The binder covered a surface of helices and loops on an archaeal methylated-DNA--protein-cysteine methyltransferase, where lysine and arginine side chains lay among prolines, glycines, asparagines and leucines.

Target sequence: MTKIKDELFKLLTKIPKGKVTTYKSLAEKLKTSPRAVGRMLNTNTKLVIIPCHRVINNNGLIGGYKNGAPKKKALLRKEGVIFDKHLVSKNCIYKFL

Starting minibinder, 90 residues: NLNIDPKNMSESDIAKLRAAVAEAQRLADEGRYEESEDVLEEIMNAIDDFFEYMDEYASKEEKKEKAPLMPAAKSIAFDALDIAEAIFNQ

Structure prediction before any mutation:
């Protein structure tokens, strides 16, 4: 867990302001499941520099509702992420190389 | 508690989710925001789990069988998120 969690956070630091990635893309990179990625992100509440808010569902919805979806949307919009209703624009999806 | 199993999502479950959206809206209209947000969380968790199941685990046959439920689930998610935004902007 610690090594894969460190690699997760390293990947997250590559996502620039105005872009997002998906749980699925991170899971594929880490050879794990989107659910496992979600659990690891939930343990990051104390690391302010890690942009956990830049991770969304594969279908373009923000996900992770738990008192955070409208706030997460507002933060992403302030960073330059474009929304069509509740869907993040495909042009804002960051793809890892 | 909606008691929805995302891997066995049915038309009955869709109806439960729509009723839950109506409940969340009613609570929000009455100014009972915390109660409304608790219902919204249940709705969105069920829908997120359903979409994850369909994306990651469902067989080709299950995807074909349950594909007609996807538009309804998406519509419900949009309605729930509309309510959540209205509460946030209060």
């Amino acid at each position: 867990m610690t090594k894969i969690k460190d690699e997760l956070f390293k990947l997250l630091t590559k996502i620039p302001k105005g872009k997002v990635t998906t749980y699925k893309s991170l899971a594929e990179k880490l050879k794990t499941s989107p659910r496992a990625v979600g659990r690891m992100l939930n343990t990051n509440t104390k690391l302010v520099i890690i942009p956990c808010h830049r991770v969304i569902n594969n279908n373009g919805l923000i996900g992770g509702y738990k008192n955070g979806a409208p706030k997460k949307k507002a933060l992403l919009r302030k960073e330059g992420v474009i929304f069509d209703k509740h869907l993040v624009s495909k042009n804002c999806i960051y793809k890892f190389l | 508690n909606l008691n929805i199993d995302p891997k066995n999502m049915s038309e009955s479950d869709i109806a439960k989710l729509r009723a839950a959206v109506a409940e969340a809206q009613r609570l929000a209209d009455e100014g009972r925001y915390e109660e409304s947000e608790d219902v919204l969380e249940e709705i969105m968790n069920a829908i997120d789990d359903f979409f994850e199941y369909m994306d990651e685990y469902a067989s080709k046959e299950e995807k074909k069988e349950k594909a007609p439920l996807m538009p309804a689930a998406k519509s419900i998610a949009f309605d729930a998120l509309d309510i959540a935004e209205a509460i946030f902007n209060q």

At the outset, binder helix 2 presented the acidic D48, E52, D55 and E56 to target N57, R35, K24 and P34, respectively. On helix 3, F78, L81 and D82 gathered around target H86, while A84, E85 and F88 met the target helix carrying P70 and K73. All structures and binding effects described here were predicted by computation, and none was measured.

## Mutant 1

Set against the starting design, L81→N + F88→Y showed far inferior predicted binding and was dropped. On helix 3, N81 still met target H86, but with a polar amide in place of a hydrocarbon. Y88 kept target P70 and K71 and lost target A74. Poorer nonpolar packing at either site may have outweighed new contacts from binder D49 and F51.

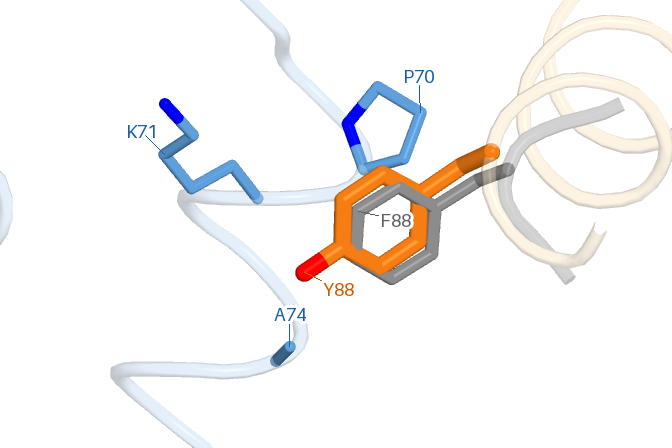
F88→Y beside target P70, K71 and A74, with the old side chain gray, the new one orange and target residues blue. Dashes in these pictures mark polar contacts in a single prediction; the text goes by what most predictions agree on, which may be fewer bonds.

## Mutant 2

With E37→Q + A84→G, the predicted grip was about as tight as before, so the starting design remained the running best. Q37 on helix 2 grazed target Y65, where glutamate had made no steady contact. On helix 3, removing the methyl group that rested on target P70 left only light contact with target Y65 and P70.

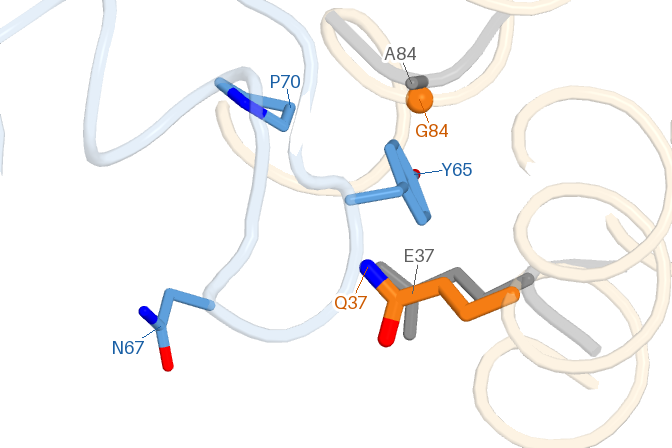
A84→G and E37→Q with target Y65, N67 and P70.

## Mutant 3

When E52→W + K74→M was modeled, the complex was stabilized, and both swaps were carried forward. On helix 2, E52 had hydrogen-bonded to the backbone of target R35, whereas the broad indole spread over target Y23, P34 and R35. On helix 3, K74 had only brushed target L87, while methionine settled against target N59 and L61. Binder D49 gained a salt bridge to target R35, and D55 lost its bridge to target K24. Added surface burial at either swapped site plausibly explained the gain.

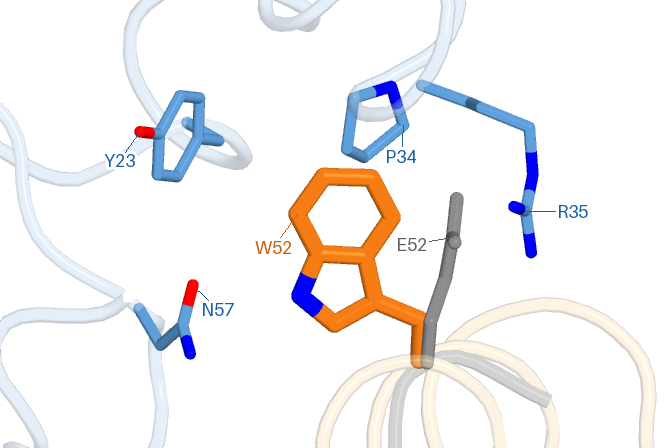
E52→W with target Y23, P34, R35 and N57.

## Mutant 4

K60→E + P71→K appeared to boost predicted binding and became the running best. Neither helix 3 position steadily touched the target before or after, so any effect was presumably indirect, perhaps from relieving the helix of a proline. Elsewhere, binder D48 gained a hydrogen bond to the backbone of target G64, F51 reached target L61 and W52 reached target G38, while D55 lost a hydrogen bond to target N58.

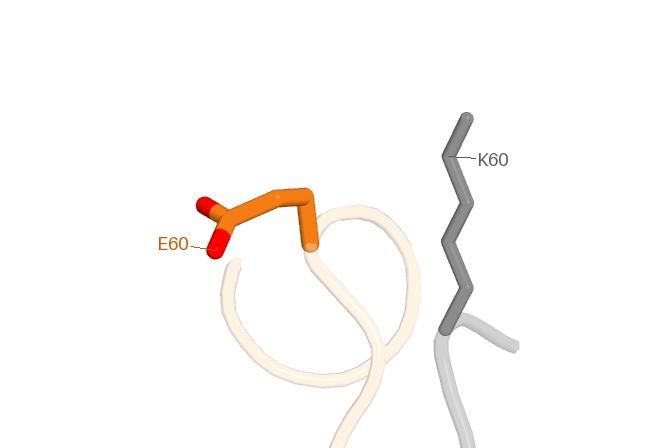
K60→E, with the old binder laid onto the new pose and no target residue near enough to draw.

## Mutant 5

Compared with the running best, D55→N + L81→I was far inferior in predicted binding and was discarded. N55 stayed against target K24 and hydrogen-bonded to target N58. L81 had by now reached both target I62 and H86, but isoleucine, which branches closer to the backbone, met only the histidine. The pose shifted, separating binder D48, F51 and W52 from target G64, L61 and Y23, which probably contributed to the loss.

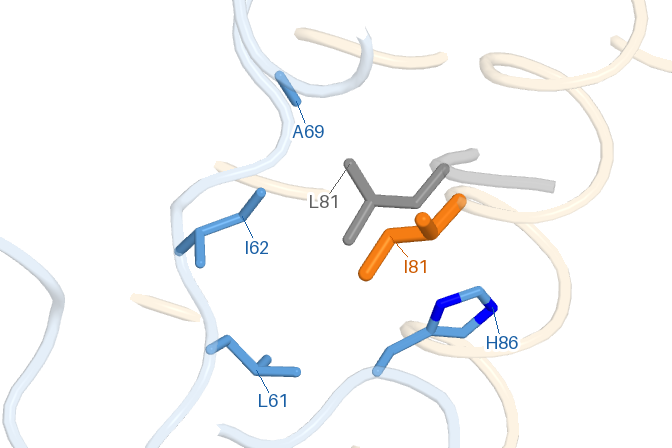
L81→I with target L61, I62, A69 and H86.

## Mutant 6

The modeled grip of D48→M + F51→T was looser, and neither helix 2 swap was kept. Methionine lay against target Y23, N57 and G63 but could not reproduce the aspartate's hydrogen bonds to target N57 and G64. The short threonine touched target N57 instead of L61. Either loss could have mattered, and binder W52 and E56 also gave up contacts.

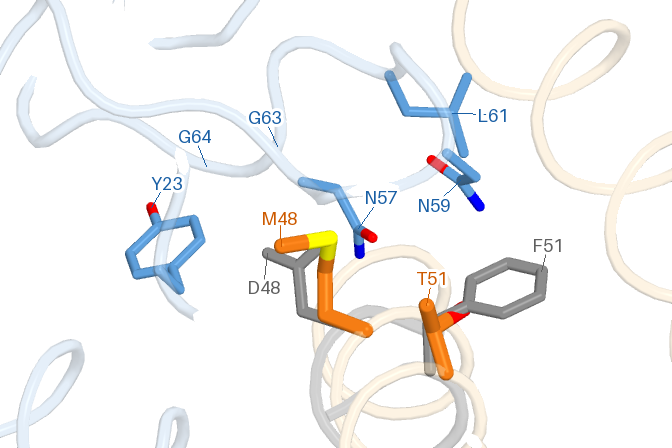
D48→M and F51→T with target Y23, N57, L61 and G64.

## Mutant 7

Modeling D48→S + E85→Q destabilized the complex, leaving the running best unchanged. Serine preserved the hydrogen bond to target N57 but not the one to target G64. On helix 3, neutral glutamine forfeited the salt bridge to target K73 and only skimmed that lysine and target P70. Shorter reach at the first site and lost charge at the second were both plausible causes.

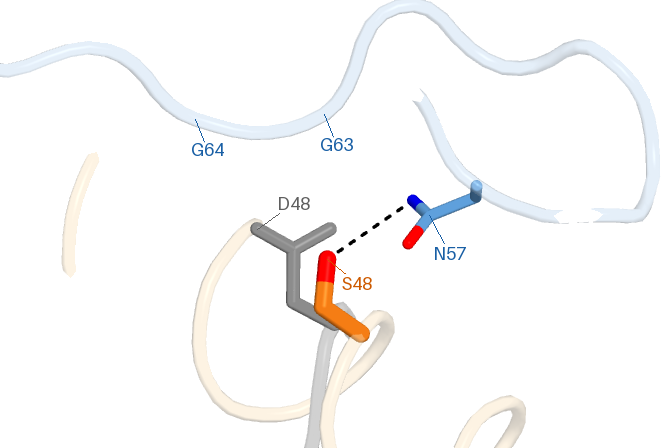
D48→S with target N57, G63 and G64.

## Mutant 8

F51→K + F78→L appeared to compromise predicted binding severely and was rejected. Both phenylalanines had leaned on target L61, and F78 also covered target K85, H86 and L87. The mutant could not be placed reliably, so its contacts were unknown, although a charged lysine would be expected to suit that leucine poorly.

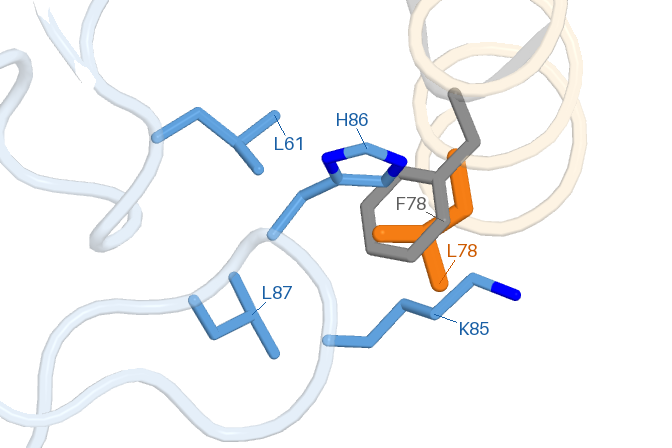
F78→L with target L61, K85, H86 and L87.

## Mutant 9

Against the running best, M44→I + F78→H proved superior in predicted binding, and both swaps were retained. I44 on helix 2 lightly touched target G63, G64 and A69, where methionine had made no steady contact. Histidine kept a flat ring against target K85, H86 and L87 but left target L61. Binder F51 added target N59 and M74 added target L87, so the benefit may have come partly from better seating of neighboring side chains.

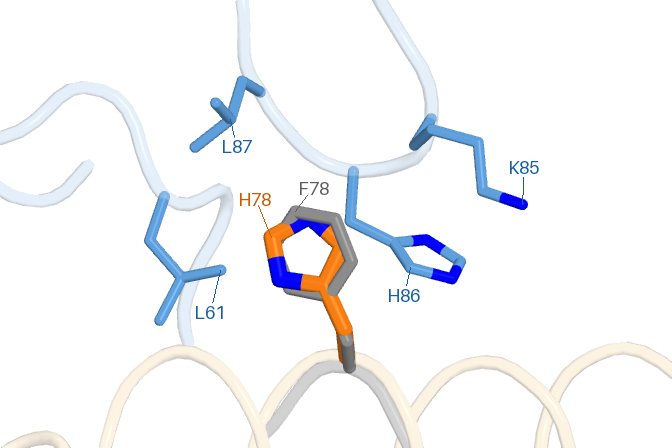
F78→H with target L61, K85, H86 and L87.

## Mutant 10

E56→K + M74→L gave a much looser computed grip and was set aside. On helix 2, lysine lost the glutamate's contacts with target S33 and P34 and brought positive charge toward an already basic patch. Leucine held only target L61, whereas the longer, more flexible methionine had also spanned target N59 and L87.

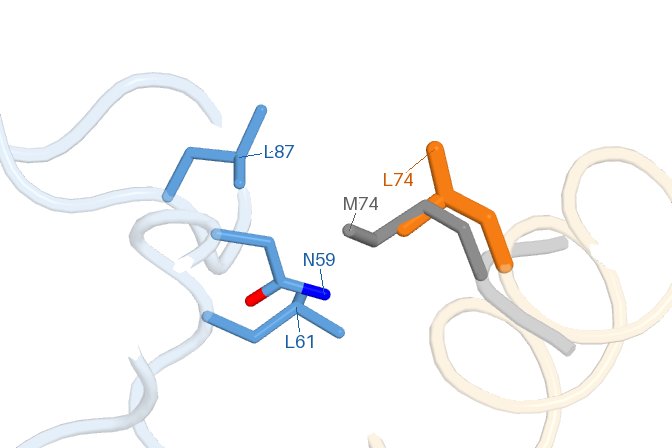
M74→L with target N59, L61 and L87.

## Mutant 11

When W52→D + L81→N was modeled, the complex was strongly destabilized, and the running best stood. No dependable pose emerged. W52 had covered target Y23, P34, R35 and G38 and hydrogen-bonded to target N57, while L81 had bridged target I62 and H86. Small polar replacements probably stripped nonpolar packing from both helices at once.

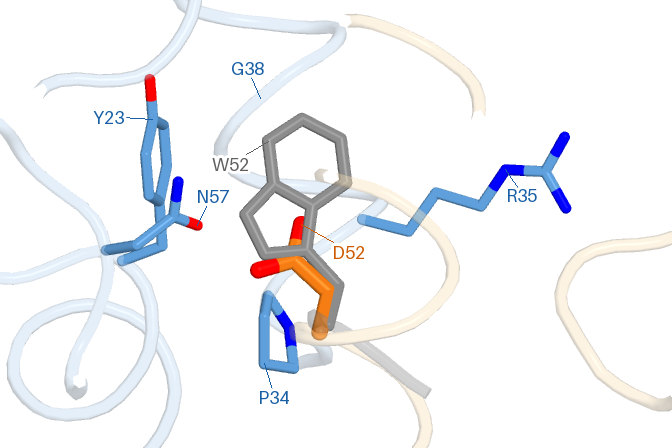
W52→D laid onto the earlier design's pose, with target Y23, P34, R35, G38 and N57.

## Mutant 12

D49→E + L81→A appeared to weaken predicted binding greatly and was not kept. On helix 2, E49 preserved the salt bridge to target R35. Alanine retained target H86 but fell short of target I62, and binder F51 and M74 lost contacts as well. The shortened side chain at position 81 was the likelier cause, though it was not tested alone.

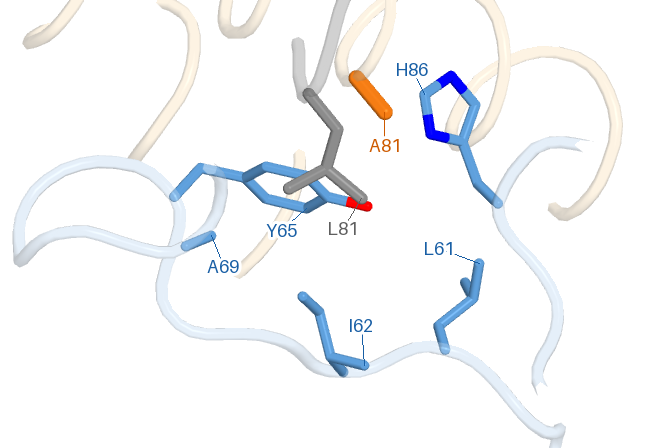
L81→A with target L61, I62, Y65, A69 and H86.

## Mutant 13

Beside the running best, L81→A + F88→Y was far inferior in computed binding and was dropped. A81 again lost target I62, and Y88, with its added hydroxyl, again lost target A74. As in mutant 12, binder F51 left target N59 and L61 and M74 left target L87, suggesting that L81 helped seat those side chains.

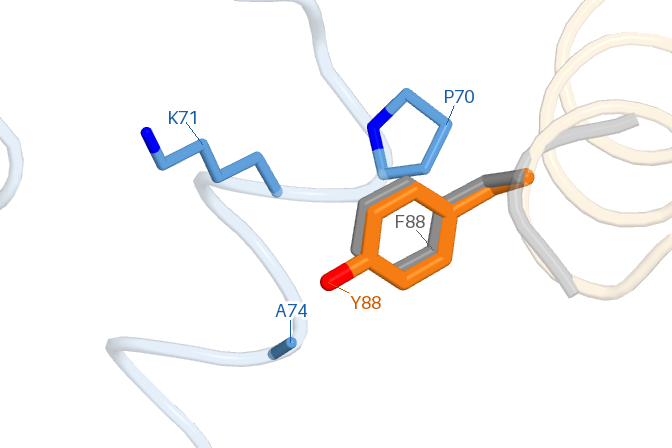
F88→Y with target P70, K71 and A74.

## Mutant 14

The predicted grip of I44→L + E85→A was much looser, so neither swap advanced. L44 moved onto target Y65, joined by binder E41 and D48, while D48 lost target G64 and F51 lost target N59 and L61. Alanine erased the salt bridge to target K73 and merely grazed target P70. The new tyrosine contacts evidently did not compensate.

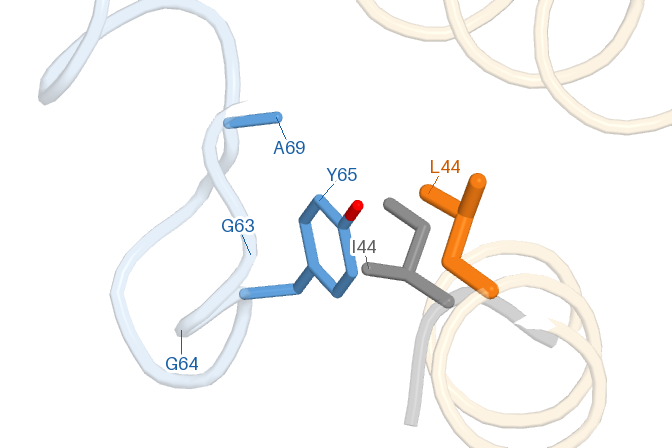
I44→L with target G63, G64, Y65 and A69.

## Mutant 15

F51→L + D55→L strongly destabilized the modeled complex and was discarded. The F51 ring had rested on target N59 and L61, and D55 had sat against target K24. With no trustworthy pose for the mutant, the cause remained uncertain, but helix 2 had lost both an aromatic face and a negative charge beside a lysine.

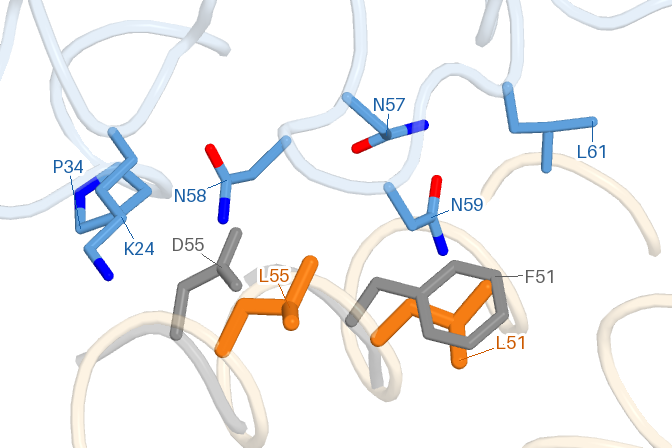
D55→L and F51→L laid onto the earlier design's pose, with target K24, N57, N58, N59 and L61.

## Mutant 16

In the predictions, W52→Q + E85→Q appeared to compromise binding heavily and was rejected. Q52 still met target Y23, P34 and R35 but lacked the indole's contact with target G38 and its hydrogen bond to target N57. Q85 again gave up the salt bridge to target K73, and binder F88 slipped off target A74. Glutamine apparently fell short in bulk at one site, in charge at the other, or both.

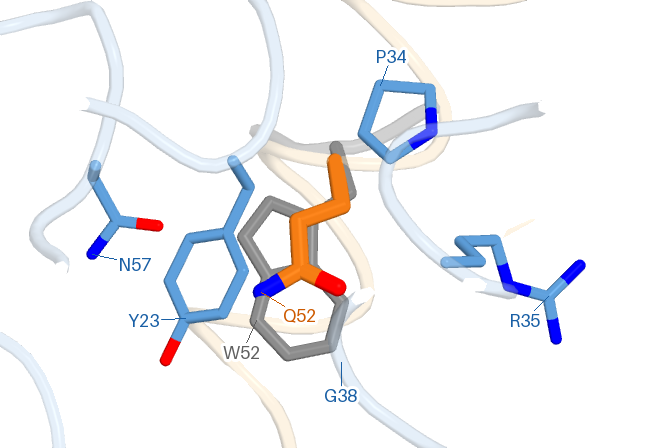
W52→Q with target Y23, P34, R35, G38 and N57.

## Mutant 17

Set against the running best, L81→M + D82→R had far inferior predicted binding and was not adopted. Methionine kept target I62 but turned from target H86 toward A69 and P70. Arginine lost the aspartate's hydrogen bond to target H86 and found no steady partner. Both swaps thus withdrew from the same histidine, a likely source of the penalty.

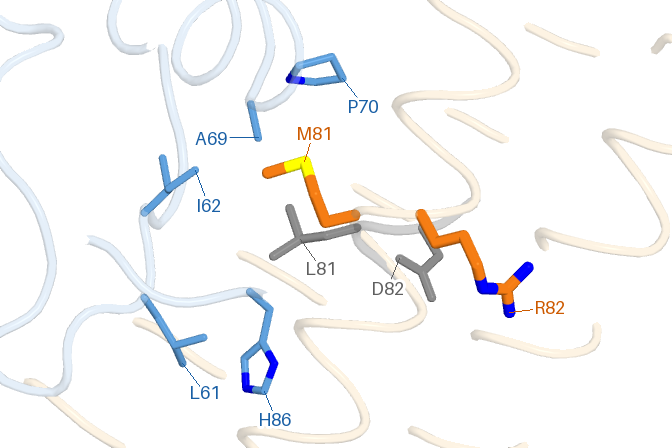
L81→M and D82→R with target I62, A69, P70 and H86.

## Mutant 18

With W52→E + H78→V, the modeled grip was much looser, and the running best was retained. E52 formed a salt bridge and a backbone hydrogen bond with target R35 but abandoned the rest of the tryptophan's patch. Valine touched target K85 alone, losing target H86 and L87, and binder F51 and D55 also lost contacts. New charge pairs, including binder D82 with target K85, seemed a poor exchange for ring packing.

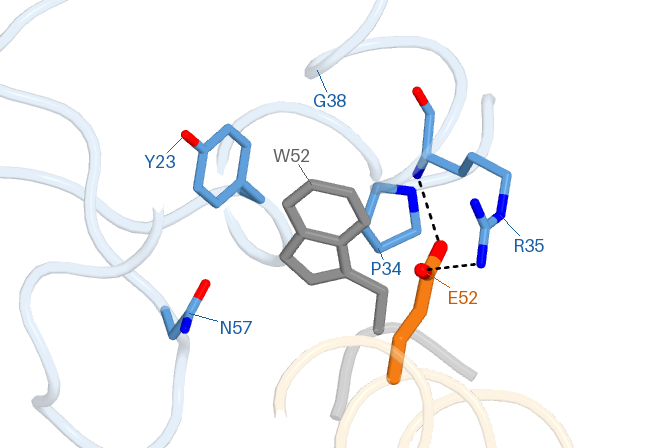
W52→E with target Y23, P34, R35, G38 and N57.

## Final design

Mutant 9 was the overall best, with far better predicted binding than the start and a confidently modeled interface. It carried M44→I + E52→W + K60→E + P71→K + K74→M + F78→H.

Final sequence: NLNIDPKNMSESDIAKLRAAVAEAQRLADEGRYEESEDVLEEIINAIDDFFWYMDEYASEEEKKEKAPLMKAAMSIAHDALDIAEAIFNQ

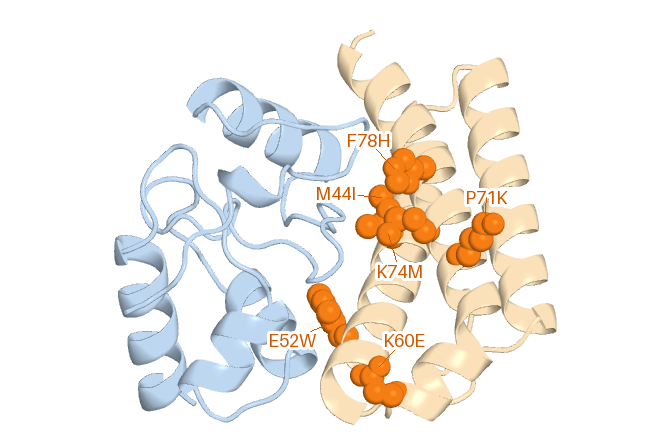
The final complex, with the target pale blue, the binder pale orange and side chains that differ from the start as orange spheres.

## What the predictions favored

Because swaps came in pairs, preferences at single positions were inferred. On binder helix 2, the predictions favored aromatic rings: W52 across target Y23, P34, R35 and G38, and F51 against target N59 and L61. On helix 3, they favored a long, flexible M74 reaching target N59, L61 and L87, a ring such as H78 over target K85 to L87, L81 between target I62 and H86, and F88 against target P70, K71 and A74. Binder I44 at the rim, and E60 and K71 away from the interface, accompanied gains without a clear direct role.

Around this packing, the predictions favored acidic binder side chains: D48 and D82 for hydrogen bonds to target loops, D49 and E85 for salt bridges to target R35 and K73, and D55 and E56 beside target K24 and P34. The changes to avoid were removing the rings at binder positions 51, 52 or 78, neutralizing or reversing those acids, and replacing L81, where every mutant tried, even with isoleucine or methionine, was predicted to bind far worse.